# Mutations of a nanobody against a cupin domain

The target is a cupin type-2 domain-containing protein from Actinomycetes, and the sequence used here may be a single domain of it. The site lies mostly on β-strands, with adjoining loop residues, and mixes hydrophobic, polar and charged side chains.

Target sequence: MAISETQIDNGIFRVTKWVIEPGGAIPMHRHEFEYVVVPLVNDTMYVTNADGSEIAAELRIGQSYTRPAGAEHTVANRGTATIVFVETEKLS

The binder is a 123-residue nanobody with this starting sequence: EVQLVESGGGVVQPGRSLRLSCAASGFTIRRYVMHWVRQAPGKGLEWIGNIGNFDFKMYNPSLKSLVTISRDDSTNTLYLQMNSLRAEDTAIYYCARSDPGSTIVSPGYFDYWGKGTLVTVSS

Predicted structure:
């Protein structure tokens, strides 16, 4: 199971906290905006792109990275620990 | 001028380990996303993984258990550690660069490439 909580949405930034339980996934979704990911745990998450290609992303707590607008993928937790990260979208 | 020079290739026996180097000049590798890509004989390019600013790493899941990407900022050098090598790992190995913070892993989007170093896994 994956759960989200929008923490901020002020027309400039939208900040969402994601929690993905072991074996859970965020289903296929498309990001309209460029965004930053801030991991809150050390773990590996598996990203499957719309073209079927797969990425194992190593999350390190506090080690932020960006993703472009237009990314379309699923995000899966194939491990035994809960994955937590924050996404900040640049709306304008 | 941007240059990337791979080294450390050669003939190795199956089951052995090998570390490849990619010496970068003309830019600071810590500020970019650096990739390893390989091309086996008669095959297309296969993305192995990358390391970005602040050491964020992404790997091809099929290779994640066999490889480790690292860098040494003091020598401006990217590394690929490969373990438990198999005949199917025979390939030309390239390092390449993409824009800071990019998570695009499609080789067509990489702006600078090395010439490659050949690894042959043979008994």
């Amino acid at each position: 199971m994956a759960i989200s909580e929008t923490q901020i949405d002020n027309g400039i930034f939208r900040v969402t906290k994601w929690v993905i339980e072991p074996g859970g996934a965020i289903p296929m979704h498309r990001h309209e905006f460029e965004y930053v990911v801030v991991p809150l745990v050390n773990d590996t998450m598996y990203v499957t792109n719309a073209d079927g290609s797969e990425i194992a992303a190593e999350l390190r707590i506090g080690q932020s990275y960006t993703r472009p607008a237009g990314a379309e993928h699923t995000v899966a937790n194939r491990g035994t620990a809960t994955i937590v990260f924050v996404e900040t979208e640049k709306l304008s | 001028e941007v240059q990337l020079v791979e080294s450390g290739g050669g003939v190795v026996q199956p089951g052995r380990s090998l570390r490849l180097s990619c010496a970068a000049s003309g830019f600071t590798i810590r500020r970019y996303v650096m990739h390893w890509v390989r091309q086996a004989p008669g095959k297309g390019l296969e993305w192995i993984g990358n390391i970005g600013n602040f050491d964020f790493k992404m790997y091809n899941p099929s290779l994640k258990s066999l490889v480790t990407i690292s860098r040494d900022d003091s020598t401006n050098t990217l590394y690929l550690q490969m373990n438990s090598l198999r005949a199917e790992d025979t390939a030309i190995y390239y390092c390449a660069r993409s824009d800071p913070g990019s998570t695009i892993v499609s080789p067509g989007y990489f702006d600078y490439w090395g010439k490659g170093t050949l690894v042959t896994v043979s008994s």

All structures and binding outcomes here are computed predictions, not measurements. Numbering runs sequentially along each chain, without an antibody scheme.

In the starting model, CDR2 residues K57 and Y59 pair their backbones with target E58 and A56. Binder F56 lies against target A57 and Y65, while binder W47, M58, P61 and V105 gather around target I55. CDR3 also reaches target T66 and R67. Each design is compared with the parent sequence, meaning the best one up to that point.

## G52→F + M58→E

Taken together, G52→F + M58→E appear to favor predicted binding strongly. In CDR2, M58 rests on target I55 and A57; glutamate keeps the I55 contact and adds a salt bridge to target R67. F52 only grazes that arginine, where glycine has no stable contact. The charge pair is the likelier cause, although the mutations are not separated. Both enter the parent sequence.

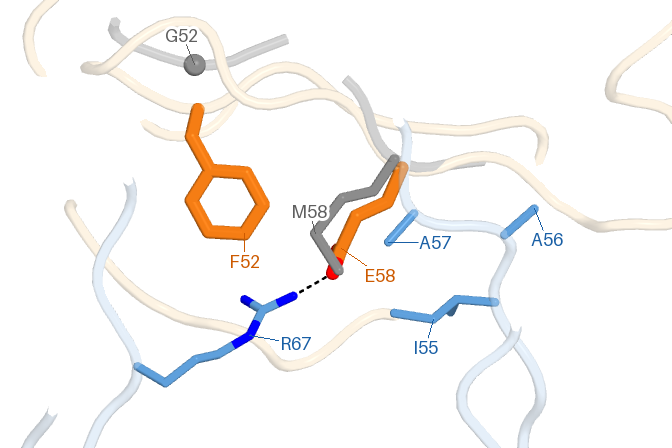
G52→F + M58→E, with old side chains in gray, new ones in orange, and target I55, A56, A57 and R67 in blue. These views use one predicted model apiece and draw its polar contacts as dashes; a bond that most other predictions lack is treated as absent in the text.

## K57→Y + Y59→L

The model suggests that K57→Y + Y59→L leaves affinity far lower than before. Both CDR2 positions keep their backbone hydrogen bonds to target E58 and A56, and binder N53 replaces F54 against target Y65. These contacts do not explain the loss. The pair is dropped.

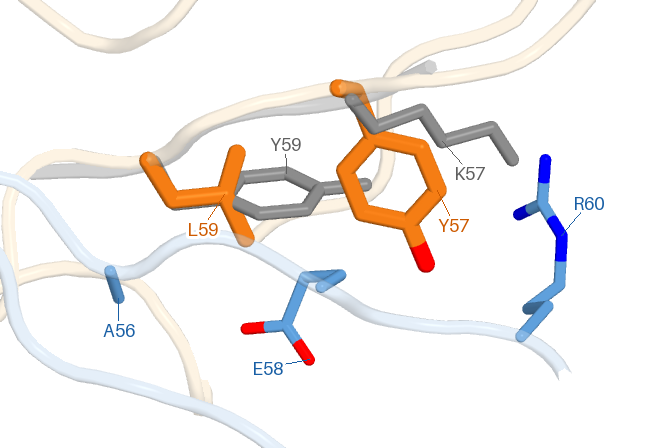
K57→Y + Y59→L with target A56, E58 and R60.

## V33→A + F52→W

What V33→A + F52→W does, basically, is leave predicted binding as it was. Position 33 in CDR1 has no stable target contact either way. The larger ring at 52 reaches target Y65 and T66, but the added packing brings no net benefit, and the parent sequence stands.

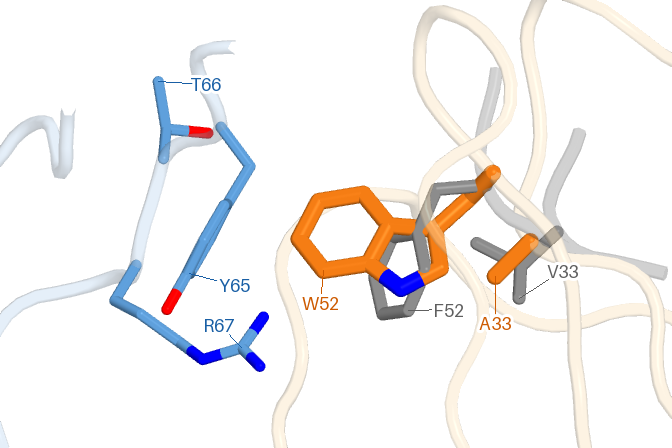
V33→A + F52→W with target Y65, T66 and R67.

## F56→Y + E58→Y

Next to the parent sequence, the F56→Y + E58→Y design is predicted to bind far worse. It has no reliable placement, so only the old contacts offer clues. One mutation adds a hydroxyl to the ring lying on target A57 and Y65, and the other removes the charge paired with target R67. Either could be responsible, and neither is kept.

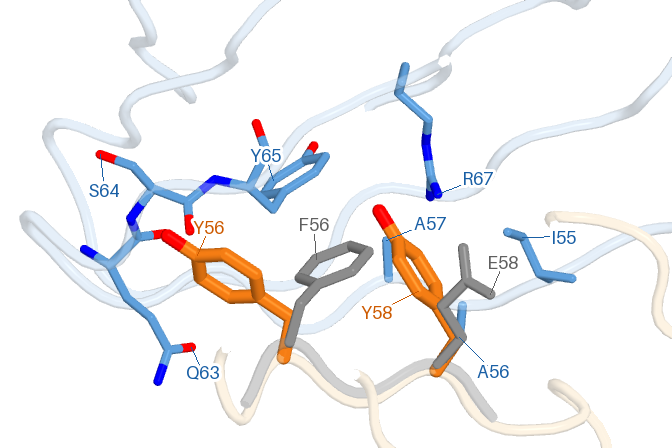
F56→Y + E58→Y laid onto the parent's pose, with target I55, A56, A57, Q63, S64, Y65 and R67.

## F56→S

Taken on its own, F56→S appears to disfavor predicted binding strongly. The model finds no convincing bound arrangement. Small, polar serine presumably cannot replace the phenyl ring against target A57 and Y65, which points to a need for hydrophobic bulk here. F56 stays.

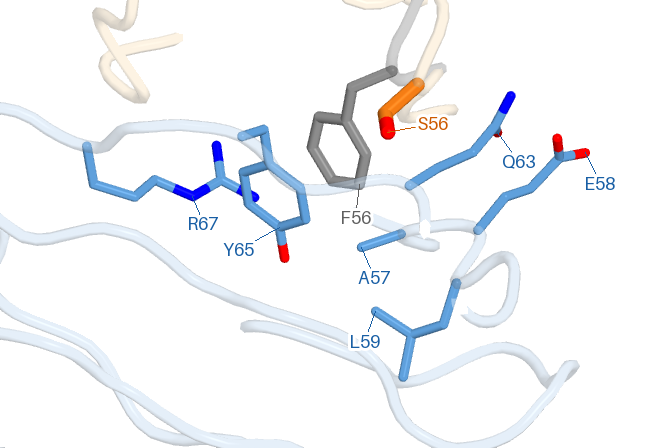
F56→S with target A57, E58, L59, Q63, Y65 and R67.

## K57→H + T103→E

The model suggests that K57→H + T103→E leaves affinity about where it was. H57 preserves the backbone pairing with target E58. In CDR3, T103 lies against target R67 and P68, whereas glutamate forms a salt bridge to R67 and touches P68 and A71. Another acid may add little because binder E58 already pairs with that arginine. Neither mutation is carried forward.

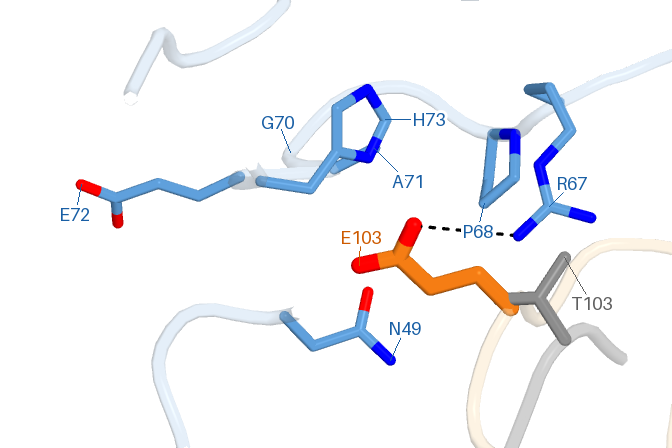
T103→E with target N49, R67, P68, G70, A71, E72 and H73.

## V105→L

What V105→L does is reduce predicted binding. Valine in CDR3 sits against target I55, but leucine holds no stable contact, and binder T103 loses its packing on target R67. The longer side chain may fit poorly and shift the loop, despite being hydrophobic too. V105 stays.

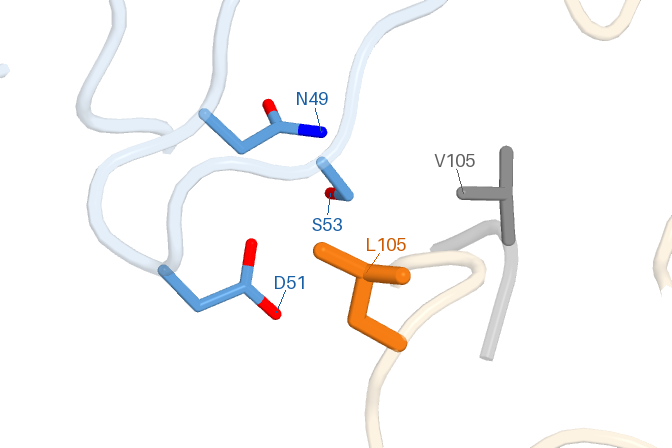
V105→L, with the old binder laid onto the new pose, and target N49, D51 and S53.

## F54→P + Y109→N

Next to the parent sequence, the F54→P + Y109→N design is expected to bind far worse. Its position on the target is uncertain. In the parent, F54 in CDR2 contacts target Y65, while Y109 in CDR3 has no lasting contact. Proline may distort CDR2, though an indirect effect of N109 is also possible. Both are set aside.

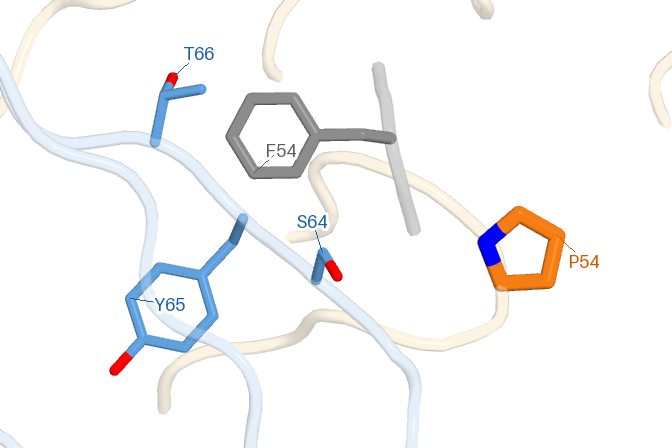
F54→P laid onto the parent's pose, with target S64, Y65 and T66.

## F52→V + E58→D

As a pair, F52→V + E58→D appear to weaken predicted binding greatly. No dependable complex emerges. Aspartate keeps the charge but is one methylene shorter, so it may fail to reach target R67 while packing on target I55. Valine's branching next to the CDR2 backbone could also contribute. The parent sequence is unchanged.

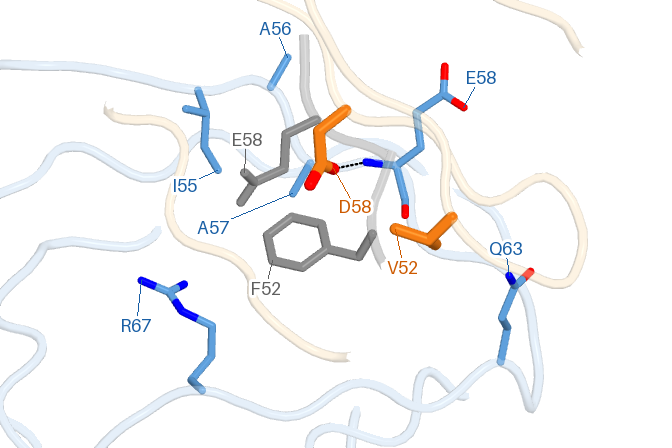
F52→V + E58→D with target I55, A56, A57, E58, Q63 and R67.

## F54→P + T103→I

The model puts affinity after F54→P + T103→I far lower than before. I103 retains contact with target R67 and P68 and adds A71. P54 gives up target Y65 and only brushes Q63 and S64. Both designs with this proline fare badly, which casts suspicion on its rigid backbone, though neither isolates it. The pair is dropped.

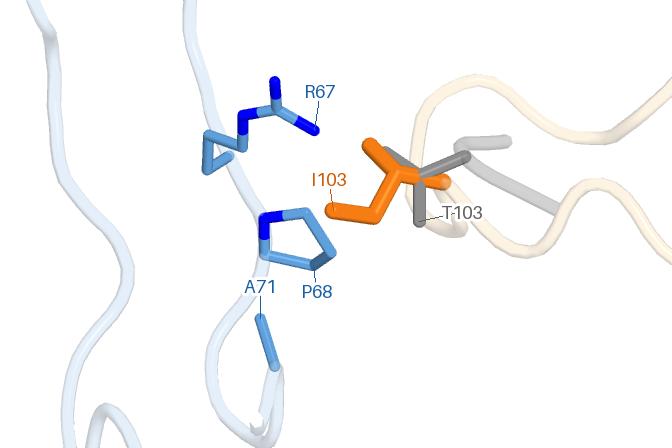
T103→I with target R67, P68 and A71.

## D55→T

In essence, D55→T leaves predicted binding as it was. The CDR2 aspartate hardly meets target Q63, whereas threonine hydrogen-bonds to it. Binder N53 gains contacts with target Y65 and T66 as binder F54 and K57 lose packing, so the changes may offset one another. The mutation is not adopted.

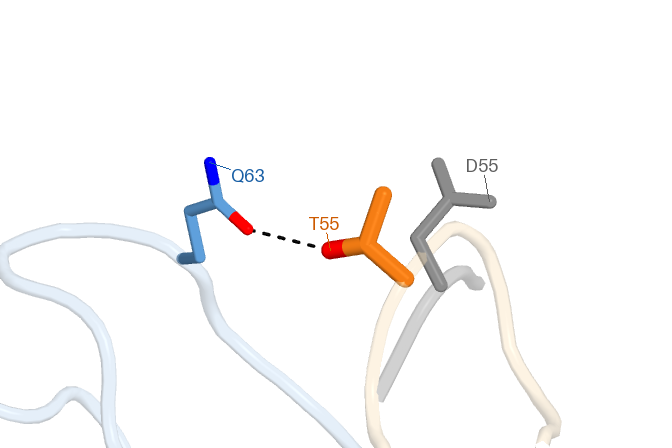
D55→T with target Q63.

## F54→Y + D55→I

Compared with the parent sequence, the F54→Y + D55→I design binds far worse in the model. It cannot be placed with confidence. Tyrosine enlarges the ring that meets target Y65, and isoleucine puts a branched hydrophobe near polar target Q63. This stretch of CDR2 may not accommodate so much bulk. Neither mutation is kept.

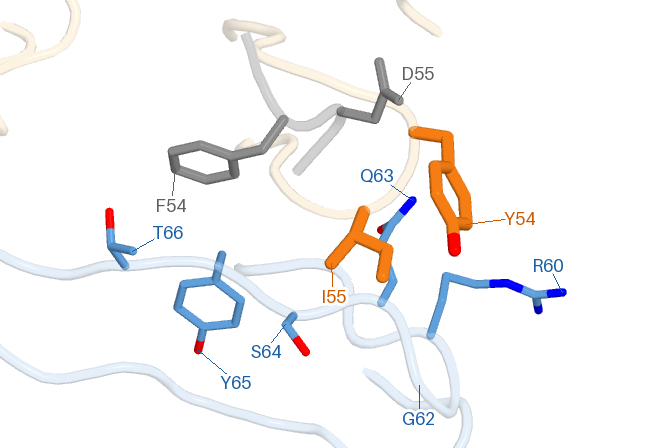
F54→Y + D55→I laid onto the parent's pose, with target R60, G62, Q63, S64, Y65 and T66.

## F52→Q

Taken on its own, F52→Q appears binding-neutral in the prediction. Glutamine skims target R67 just as phenylalanine does. An aromatic ring therefore seems unnecessary at 52, which supports binder E58 as the main source of the earlier gain. The parent sequence retains F52.

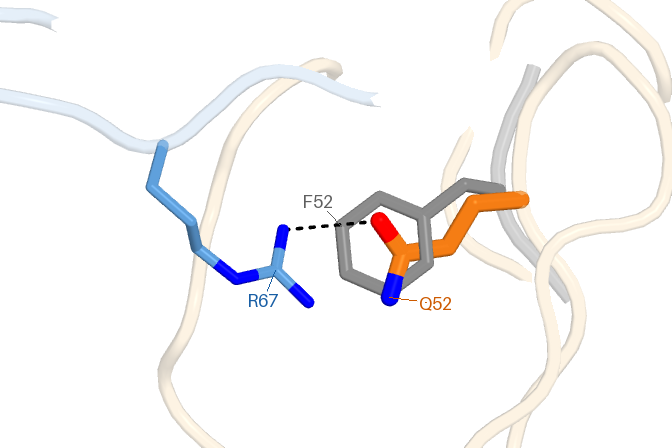
F52→Q with target R67.

## F56→L + Y59→F

The model suggests that F56→L + Y59→F leaves affinity roughly unchanged. Leucine keeps the contact with target Y65 and trades target A57 for Q63, apparently supplying hydrophobic bulk that serine lacks. F59 keeps the backbone bond to target A56, which needs no side-chain hydroxyl. The parent sequence stands.

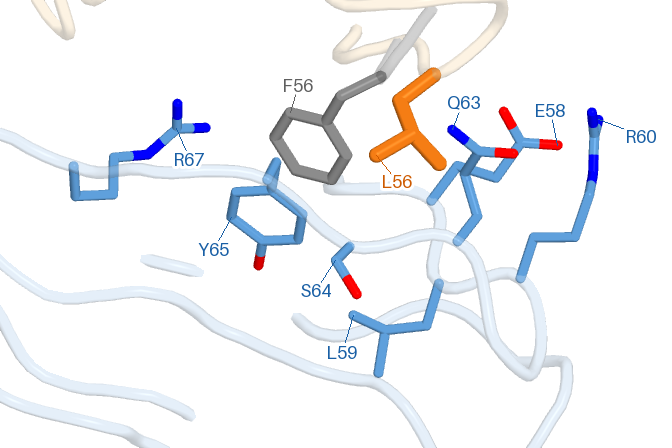
F56→L with target E58, L59, R60, Q63, S64, Y65 and R67.

## F54→S

What F54→S does is boost predicted binding. The ring's packing on target Y65 disappears. In its place, serine hydrogen-bonds through its backbone to target Q63 and through its hydroxyl to the backbone of target S64. A small residue may let CDR2 settle more comfortably against this polar edge. S54 joins the parent sequence.

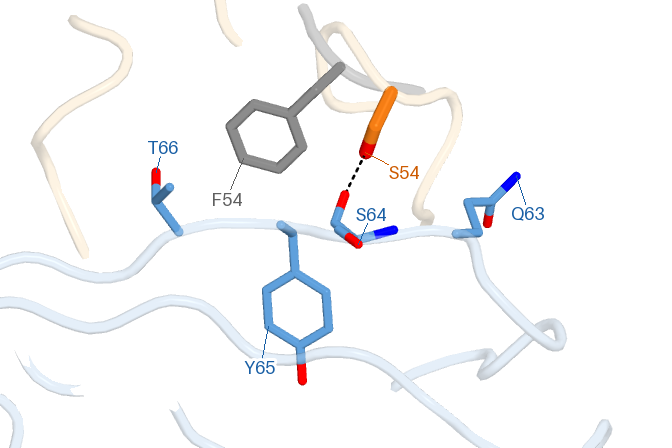
F54→S with target Q63, S64, Y65 and T66.

## F52→T + F56→I

Next to the updated parent sequence, the F52→T + F56→I design is predicted to bind far worse. T52 loses the faint contacts with target Y65, T66 and R67. I56 keeps target Y65 but exchanges target A57 and E58 for Q63, and binder S54 loses its hydrogen bonds. Since leucine at 56 and glutamine at 52 are tolerated, β-branching at either position may disturb the loop. Both are dropped.

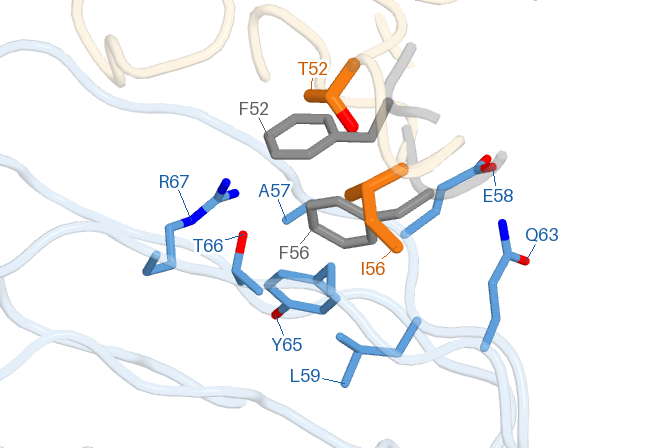
F52→T + F56→I with target A57, E58, L59, Q63, Y65, T66 and R67.

## E58→F

By itself, E58→F appears to disfavor predicted binding sharply. The design has no trustworthy bound position. Glutamate lies on target I55 and A57 and pairs with target R67, whereas phenylalanine offers no charge and may be too bulky. Binder E58 stays.

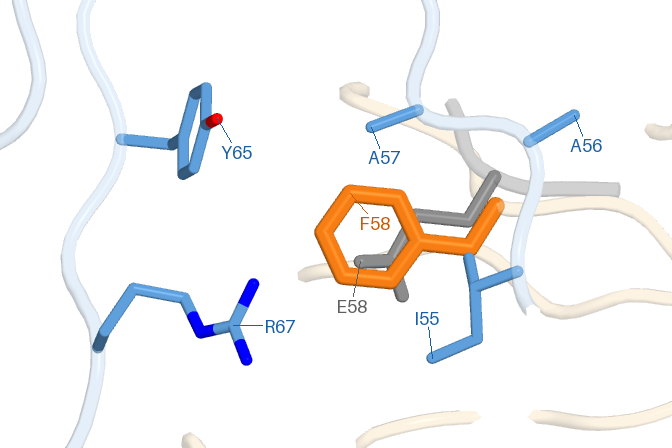
E58→F with target I55, A56, A57, Y65 and R67.

## S54→T + K57→N

According to the model, S54→T + K57→N leaves affinity lower than before. Threonine loses serine's hydrogen bonds and sits only loosely by target Q63, S64 and Y65. N57 preserves the backbone pairing with target E58. The extra methyl at 54 is a plausible cause, though N57 may share responsibility. Neither is kept.

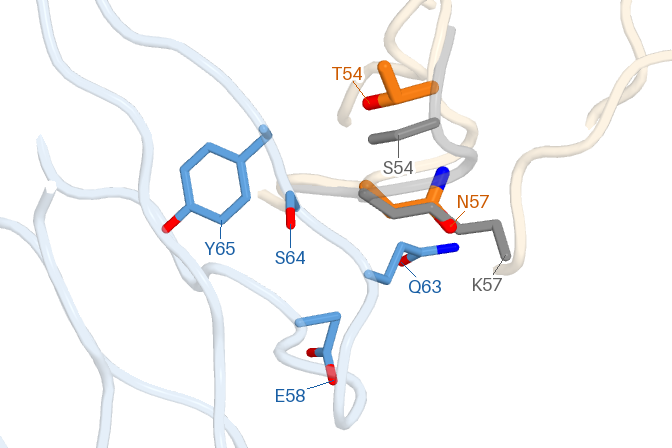
S54→T + K57→N with target E58, Q63, S64 and Y65.

## S54→G + D55→N

The effect of S54→G + D55→N is to boost predicted binding. Glycine gives up serine's contacts, but N55 packs against and hydrogen-bonds to target Q63, which aspartate scarcely reaches. Binder N53 also gains packing on target Y65 and a bond to the backbone of target T66. Glycine's flexibility may help its neighbors engage, although its contribution cannot be separated from the amide's. Both are carried forward.

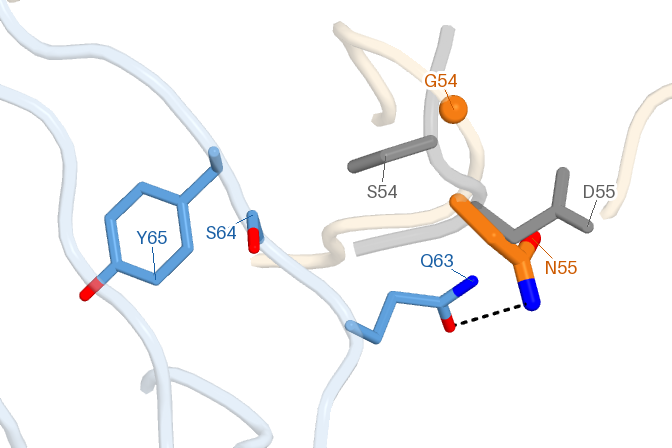
S54→G + D55→N with target Q63, S64 and Y65.

## G52→F + F54→G + D55→N + M58→E

The best design overall carries these four CDR2 mutations. It is predicted to bind far better than the start, and its interface is modelled with confidence.

Final sequence: EVQLVESGGGVVQPGRSLRLSCAASGFTIRRYVMHWVRQAPGKGLEWIGNIFNGNFKEYNPSLKSLVTISRDDSTNTLYLQMNSLRAEDTAIYYCARSDPGSTIVSPGYFDYWGKGTLVTVSS

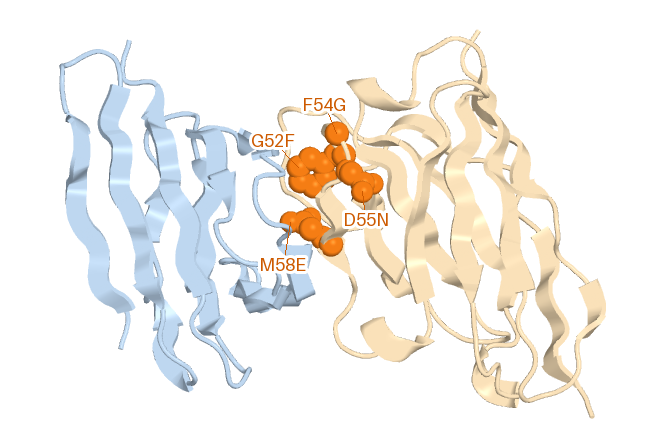
The whole final complex, with the target in pale blue, the binder in pale orange and side chains that differ from the start as orange spheres.

## What this target wants from a binder

The predictions favor an interface carried by CDR2, with the backbones of binder positions 57 and 59 paired to the target strand. Beside them, position 58 does best as glutamate, which spans target I55 and A57 and reaches R67. Position 56 calls for a sizeable hydrophobe against target Y65, with phenylalanine and leucine both acceptable.

Near target Q63, the model prefers serine or glycine at binder 54, the best combination being glycine with asparagine at 55. Position 52 accepts phenylalanine, tryptophan or glutamine. Valine is preferred to leucine at 105, against target I55. Framework W47, P61 and K64 also contact the target, but their importance is untested.

The clearest things to avoid are serine at 56 and an aromatic ring at 58. Paired mutations also caution, less directly, against aspartate at 58, proline or threonine at 54, β-branched residues at 52 or 56, and the combinations K57→Y + Y59→L and F54→Y + D55→I. Extra contacts alone are a poor guide, since more packing at 52 or another salt bridge from 103 comes with no predicted gain.